# Nanobody substitutions at the surface of a FeoA family protein

The nanobody (VHH) covers a helix and the neighbouring loops and strands of a FeoA family protein from an unclassified Hydrogenobaculum, a surface that mixes positive charge with nonpolar patches. All structures and binding effects described here are computed, not measured.

Target sequence: MRLVEATQDKELKIKGYVVKGHNENPGWKRKLISMGIVPGVSVKILRKDDRNMILKVYNSRISICNCLADKVEVE

Starting nanobody: QVQLQESGGGSVQAGGSLKLSCAASGRSISIDVFGWFRQAPGQDREFVATIRYSGRAYYADSVKGRFTISRDNAKNTGYLQMNSLKPEDTAVYYCAAIDADNDDTGVGFDYWGQGTQVTVSS

Modelled complex:
Amino acid sequence: MRLVEATQDKELKIKGYVVKGHNENPGWKRKLISMGIVPGVSVKILRKDDRNMILKVYNSRISICNCLADKVEVE
Amino acid sequence: QVQLQESGGGSVQAGGSLKLSCAASGRSISIDVFGWFRQAPGQDREFVATIRYSGRAYYADSVKGRFTISRDNAKNTGYLQMNSLKPEDTAVYYCAAIDADNDDTGVGFDYWGQGTQVTVSS
């Protein structure tokens, strides 16, 4: 499922990225990687609203827009 | 295109150590992430560790404290130091890599090595 649609407060594992055609923000994959969102890593949604979410990634908390969360596949 | 070549696998007794290497080669390589995965017979492939270009590492709980992932960015080489090995660590170990500029690959890691066998006997 997509990270943007995932359940809050549940431990999730990053499965990978969803590549779409045109209209992609340049550098979106490298931005996700720099935030620690890498396949195999566990994350948890701490808070989300209609635009953004706060993730726990290892020992860090990060803010990610739902547009980027929609590019991430989780299980 | 990036090619990954693992080395350093083999057989050791429980409590022993091995160090795996993953050399990346190819034209204009940019390795944003090195990863290690493993697969035991009859089991799904299991995440072991990743290391980003910055040197920040993440580990599966089952190996934390025993394994250390590292990388040499000048050599485009990743490493996995495996200490205090257990029979449960017996598996084929795969190196994997992400080039963030590669938009045409599947969901997960872009490149995979062919695997190297690690056997830990009691």

Numbering is sequential along each chain, without an antibody scheme. At the start, binder Asp32 and Asp101 form salt bridges with Arg30 on the target helix, and binder Asp110 pairs with the adjacent Lys29. Binder Val33 and Arg52 lie against target Ile33 and Val38, while binder Tyr58 meets target Val41 and the target's own Tyr58. Each design modifies the running best and is compared with it.

## D104L/V107Y

D104L/V107Y, in CDR3, is predicted to bind more tightly than the start. Where valine only grazed the target, Tyr107 lies against target Lys15, Gly16 and Glu73, hydrogen-bonds to Glu73 and pairs backbone to backbone with target Tyr17. Binder Leu104 makes only glancing contact, so anchoring to the target strand is the likelier source of the gain. Both substitutions are carried forward.

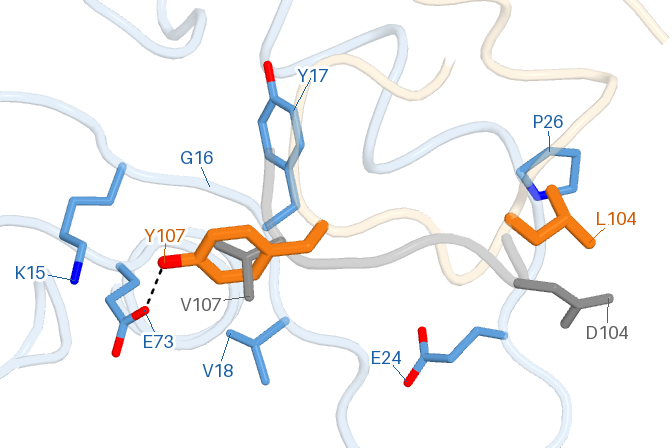
V107Y and D104L near target Lys15, Tyr17 and Glu73, with old side chains gray, new ones orange and target residues blue. Only one of the repeated predictions is pictured each time, with dashes for its possible hydrogen bonds; some don't hold up in repeat predictions, and the text doesn't count them.

## R52L/Y58R/L104D

R52L/Y58R/L104D gives a large predicted loss. In CDR2, Leu52 cannot make arginine's hydrogen bonds to the backbone of target Ile33 and Ser34. Binder Arg58 still touches target Val41 and Tyr58, but lacks an aromatic ring and loses a hydrogen bond to the target Ser42 backbone. Either change could be responsible.

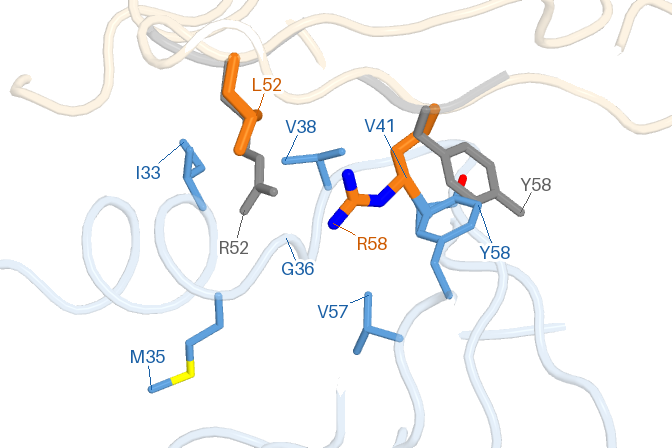
R52L and Y58R near target Ile33, Val38, Val41 and Tyr58.

## Y58D/D101L/F109T

Y58D/D101L/F109T is predicted to be strongly deleterious, and no reliable complex emerges. It removes a salt-bridge partner of target Arg30 and the rings that covered target Val41, Val38 and Pro39, plausibly weakening several anchors at once.

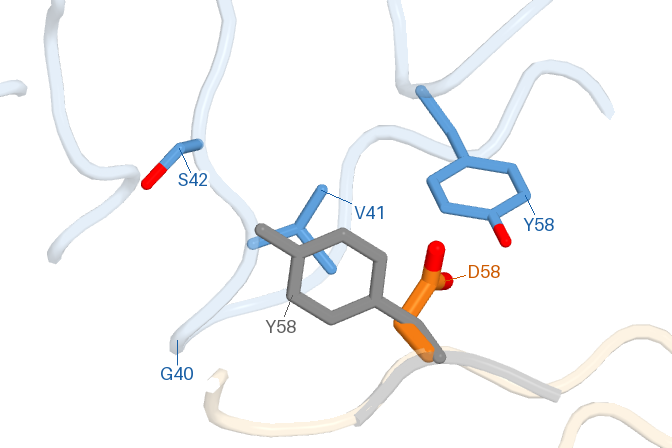
Y58D, overlaid on the earlier pose, near target Val41, Ser42 and Tyr58.

## Y58V/Y107I

With Y58V/Y107I, the nanobody is predicted to bind far more weakly, and its placement is uncertain. These branched side chains may fit poorly where the tyrosines met target Val41 and the strand around Gly16.

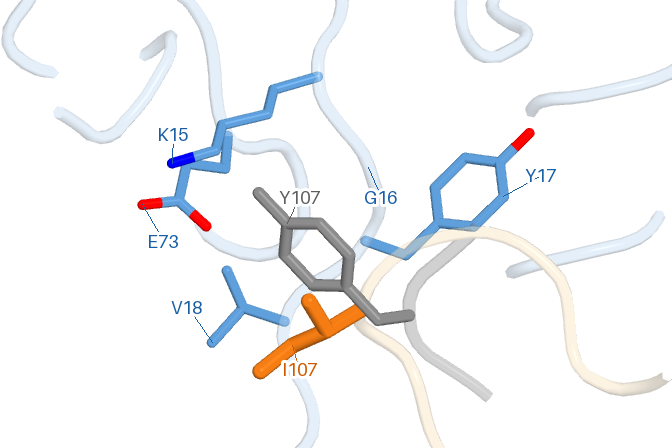
Y107I near target Lys15, Gly16, Tyr17 and Glu73.

## D32E/Y58F/L104I

D32E/Y58F/L104I brings a large predicted loss despite its conservative chemistry. In CDR1, Glu32 keeps the charge but not the salt bridge to target Arg30, suggesting that length matters. Binder Phe58 loses contact with target Val41 and Ser42, and binder Ile104 finds no stable partner.

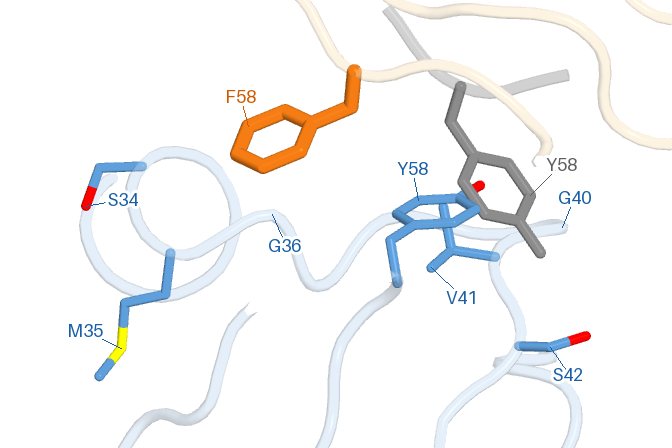
Y58F near target Gly36, Val41, Ser42 and Tyr58.

## T105L/Y107R/D110E

T105L/Y107R/D110E is predicted to bind much more weakly, with no dependable pose. Binder Thr105 had rested on target Val19, while binder Asp110 had no stable contact in the running best. Arginine at 107 might be repelled by target Lys15, though the cause is unresolved.

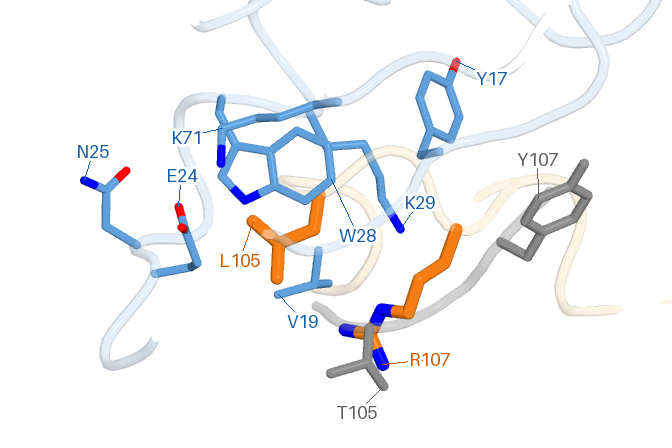
Y107R and T105L, overlaid on the earlier pose, near target Tyr17, Val19 and Lys29.

## I98P/A100M/Y107F

For I98P/A100M/Y107F, the predicted loss is large and the binding mode undefined. Proline may distort CDR3, methionine may crowd target Lys29 and Arg30 where alanine fitted, and phenylalanine lacks a hydroxyl to offer target Glu73.

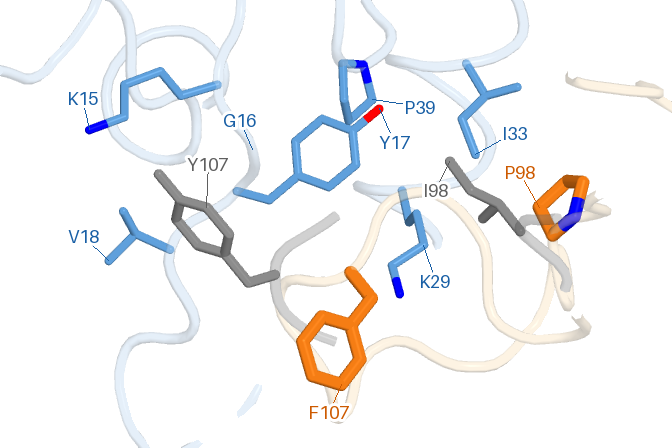
Y107F and I98P near target Lys15, Tyr17, Ile33 and Pro39.

## D32T/I98A/L104D

D32T/I98A/L104D is predicted to be highly deleterious and yields no trustworthy pose. Binder Ile98 and Leu104 made only light contact, so losing the salt bridge between binder Asp32 and target Arg30 is the most evident explanation.

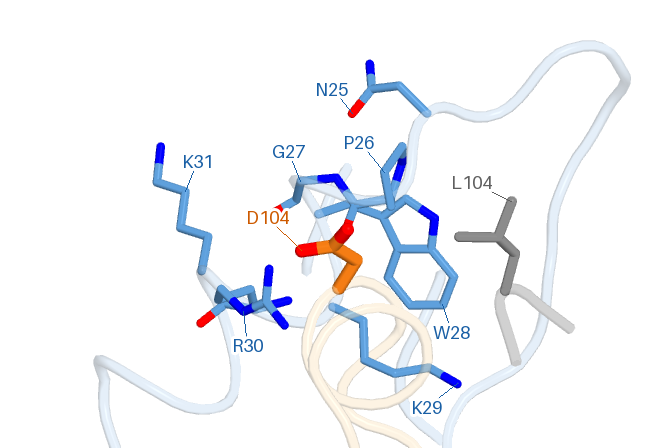
L104D, overlaid on the earlier pose, near target Trp28, Lys29 and Arg30.

## R52P/Y107V

R52P/Y107V is predicted to bind far more weakly. Binder Pro52 only brushes target Ile33, giving up arginine's hydrogen bonds to the helix. Binder Val107 touches target Lys15 but loses the bonds to Tyr17 and Glu73, so both loops appear less well anchored.

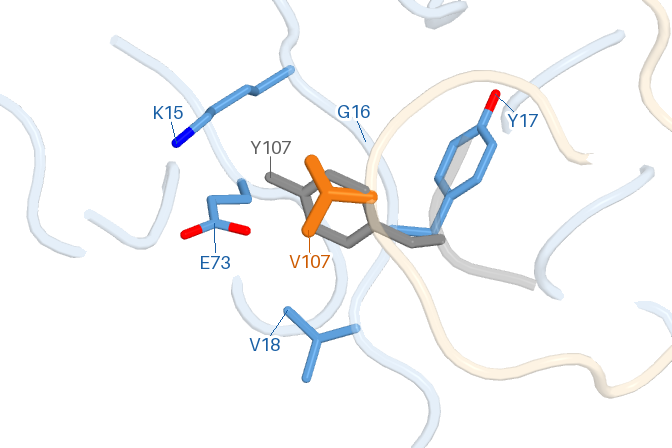
Y107V near target Lys15, Tyr17 and Glu73.

## Y58F/Y107L

A large predicted loss also follows Y58F/Y107L. Binder Phe58 stays against target Val41 and Tyr58, though without the bond to Ser42. Binder Leu107 merely skims the strand and no longer pairs with target Tyr17, which may be the greater cost.

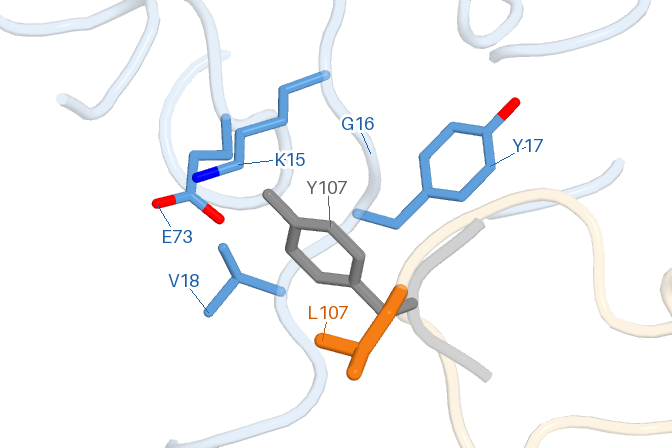
Y107L near target Lys15, Gly16, Tyr17 and Glu73.

## D103T/Y107N

D103T/Y107N is predicted to be roughly neutral and is not carried forward. Binder Asn107 gives up tyrosine's side-chain contacts but keeps the backbone bond to target Tyr17, suggesting that this pairing matters more than the ring. Binder Thr103 trades a backbone bond to target Lys29 for contact with Trp28, which could offset a loss.

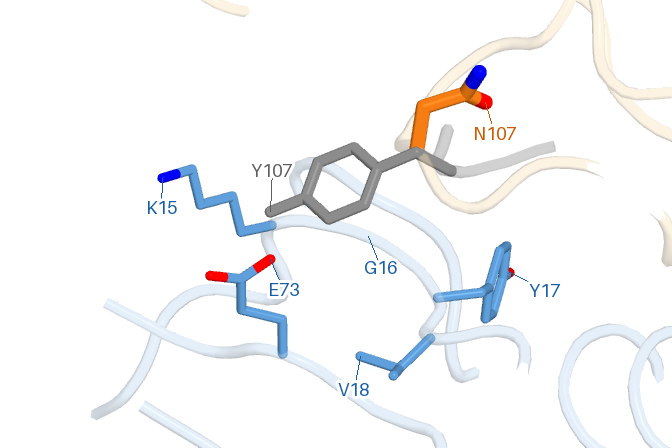
Y107N near target Lys15, Tyr17 and Glu73.

## D101A/T105M/F109M

D101A/T105M/F109M is predicted to bind much more weakly, and no credible pose is found. Alanine cannot pair with target Arg30, and flexible methionines may be poor replacements for the threonine on target Val19 and the ring on target Val38 and Pro39.

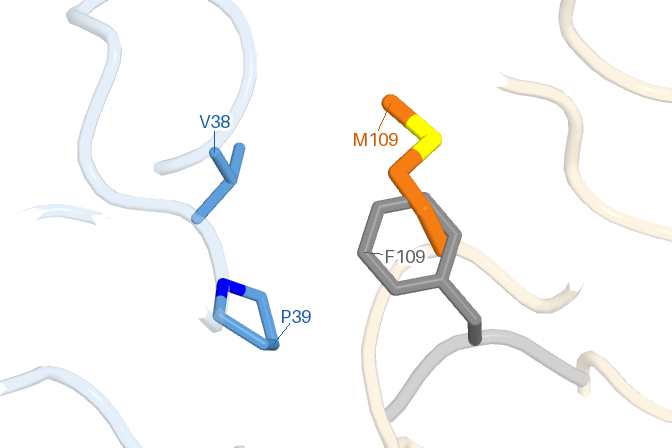
F109M near target Val38 and Pro39.

## I98L/D103T/F109Y

I98L/D103T/F109Y gives a predicted gain. Binder Leu98 settles against target Tyr17 and Ile33, which isoleucine only grazed, and binder Thr103 rests on target Trp28 and Lys29. Binder Tyr109 keeps a ring on target Pro39 and adds a hydrogen bond to its backbone. Target Lys29 also gains bonds to the backbone of binder Asp99 and Asn102, and regains its salt bridge with Asp110. The fit of CDR3 seems to improve collectively, and all three substitutions enter the running best.

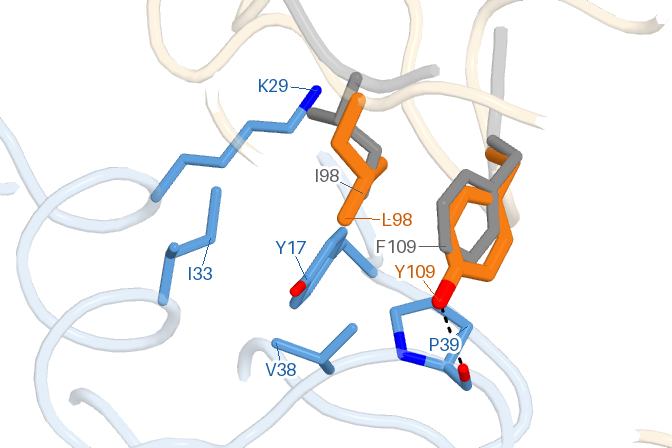
I98L and F109Y near target Tyr17, Ile33, Val38 and Pro39.

## D32T/L98F/D99E

D32T/L98F/D99E is predicted to be strongly deleterious, leaving the pose unresolved. Threonine again removes a charge facing target Arg30. Phenylalanine may be too bulky between target Tyr17 and Ile33, and glutamate may disturb the backbone bond from binder position 99 to target Lys29.

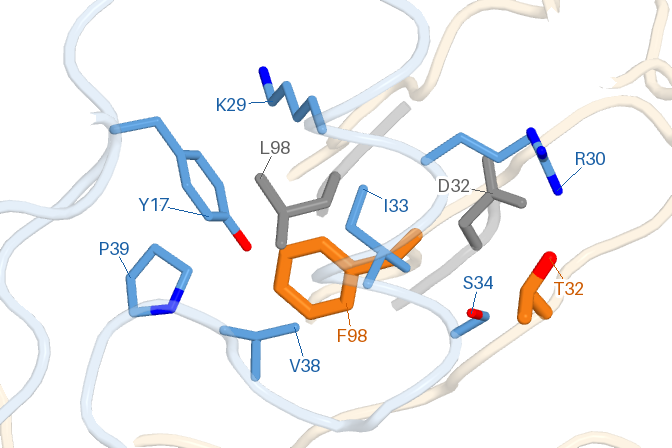
L98F and D32T near target Tyr17, Arg30 and Ile33.

## R52L/L104D/Y107G

R52L/L104D/Y107G is predicted to bind more tightly and becomes the running best. Binder Gly107 keeps the backbone bond to target Tyr17 with no side chain at all, while position 104 still only grazes target Val19. Leu52 forfeits arginine's hydrogen bonds, but CDR2 makes others: binder Arg56 to target Ser60, and the binder Tyr59 backbone to target Tyr58. Binder Tyr58 adds contact with target Gly36 and loses its bond to Ser42.

This rearrangement may explain the gain. R52L and L104D also appeared in the unfavourable design with Y58R, which casts suspicion on that substitution, although the backgrounds differ.

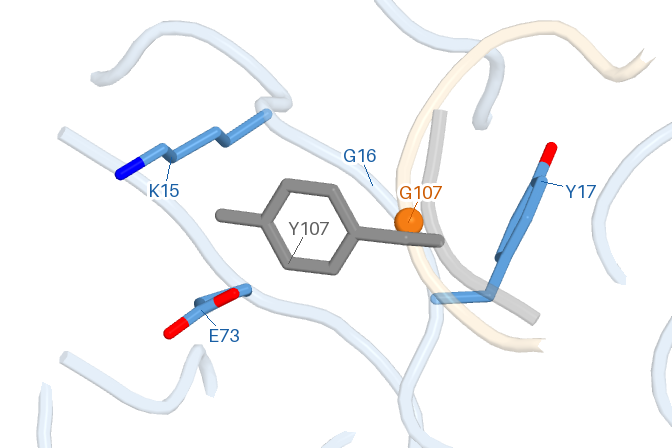
Y107G near target Lys15, Gly16, Tyr17 and Glu73.

## Y59F/L98Y

Y59F/L98Y produces a large predicted loss. Binder Phe59 no longer makes the backbone bond to target Tyr58. Binder Tyr98 reaches target Lys29 instead of Val38, and binder Asp99 and Thr103 lose their hold on the helix, suggesting that the larger ring displaces CDR3.

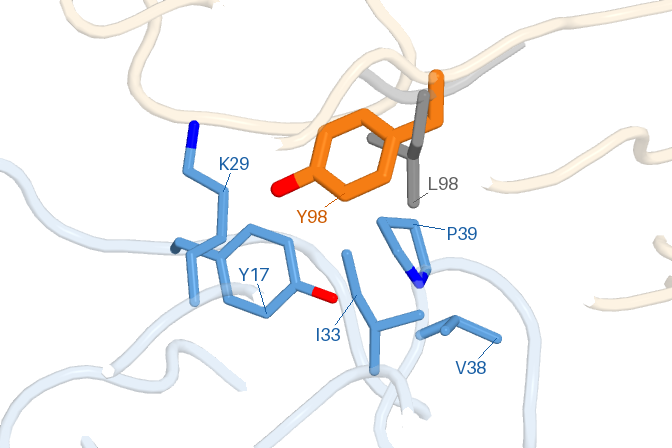
L98Y near target Tyr17, Lys29, Ile33 and Val38.

## What the predictions favor

The best design overall carries R52L/I98L/D103T/V107G/F109Y relative to the start, with Asp104 restored. It is predicted to bind far more tightly than the starting nanobody, and its interface is modelled with confidence.

Final nanobody: QVQLQESGGGSVQAGGSLKLSCAASGRSISIDVFGWFRQAPGQDREFVATILYSGRAYYADSVKGRFTISRDNAKNTGYLQMNSLKPEDTAVYYCAALDADNTDTGGGYDYWGQGTQVTVSS

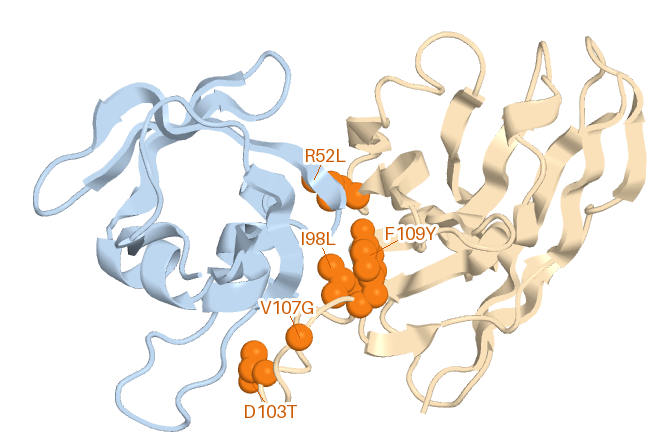
The final complex, with the target pale blue, the binder pale orange and side chains that differ from the start as orange spheres.

Because substitutions always came in groups, preferences at single positions are inferences. On the target helix, the predictions favor aspartates at binder positions 32 and 101 facing Arg30, and at 110 facing Lys29. The backbone of binder Asp99 and Asn102 also holds Lys29, with small Ala100 and Thr103 fitting against the helix.

On the nonpolar patches, they favor leucine at binder position 98 against target Tyr17, Ile33 and Val38, and tyrosine at 109 on target Pro39. In CDR2, they favor tyrosines at 58 and 59 beside target Tyr58, while arginine at 52 is dispensable. Position 107 appears to need backbone pairing with target Tyr17, which glycine, asparagine and tyrosine all allow.

The changes to avoid are those that consistently accompany large predicted losses: replacing binder Asp32, Asp101 or Tyr58, placing an aromatic ring at 98, removing the ring at 109, or introducing a branched aliphatic side chain at 107.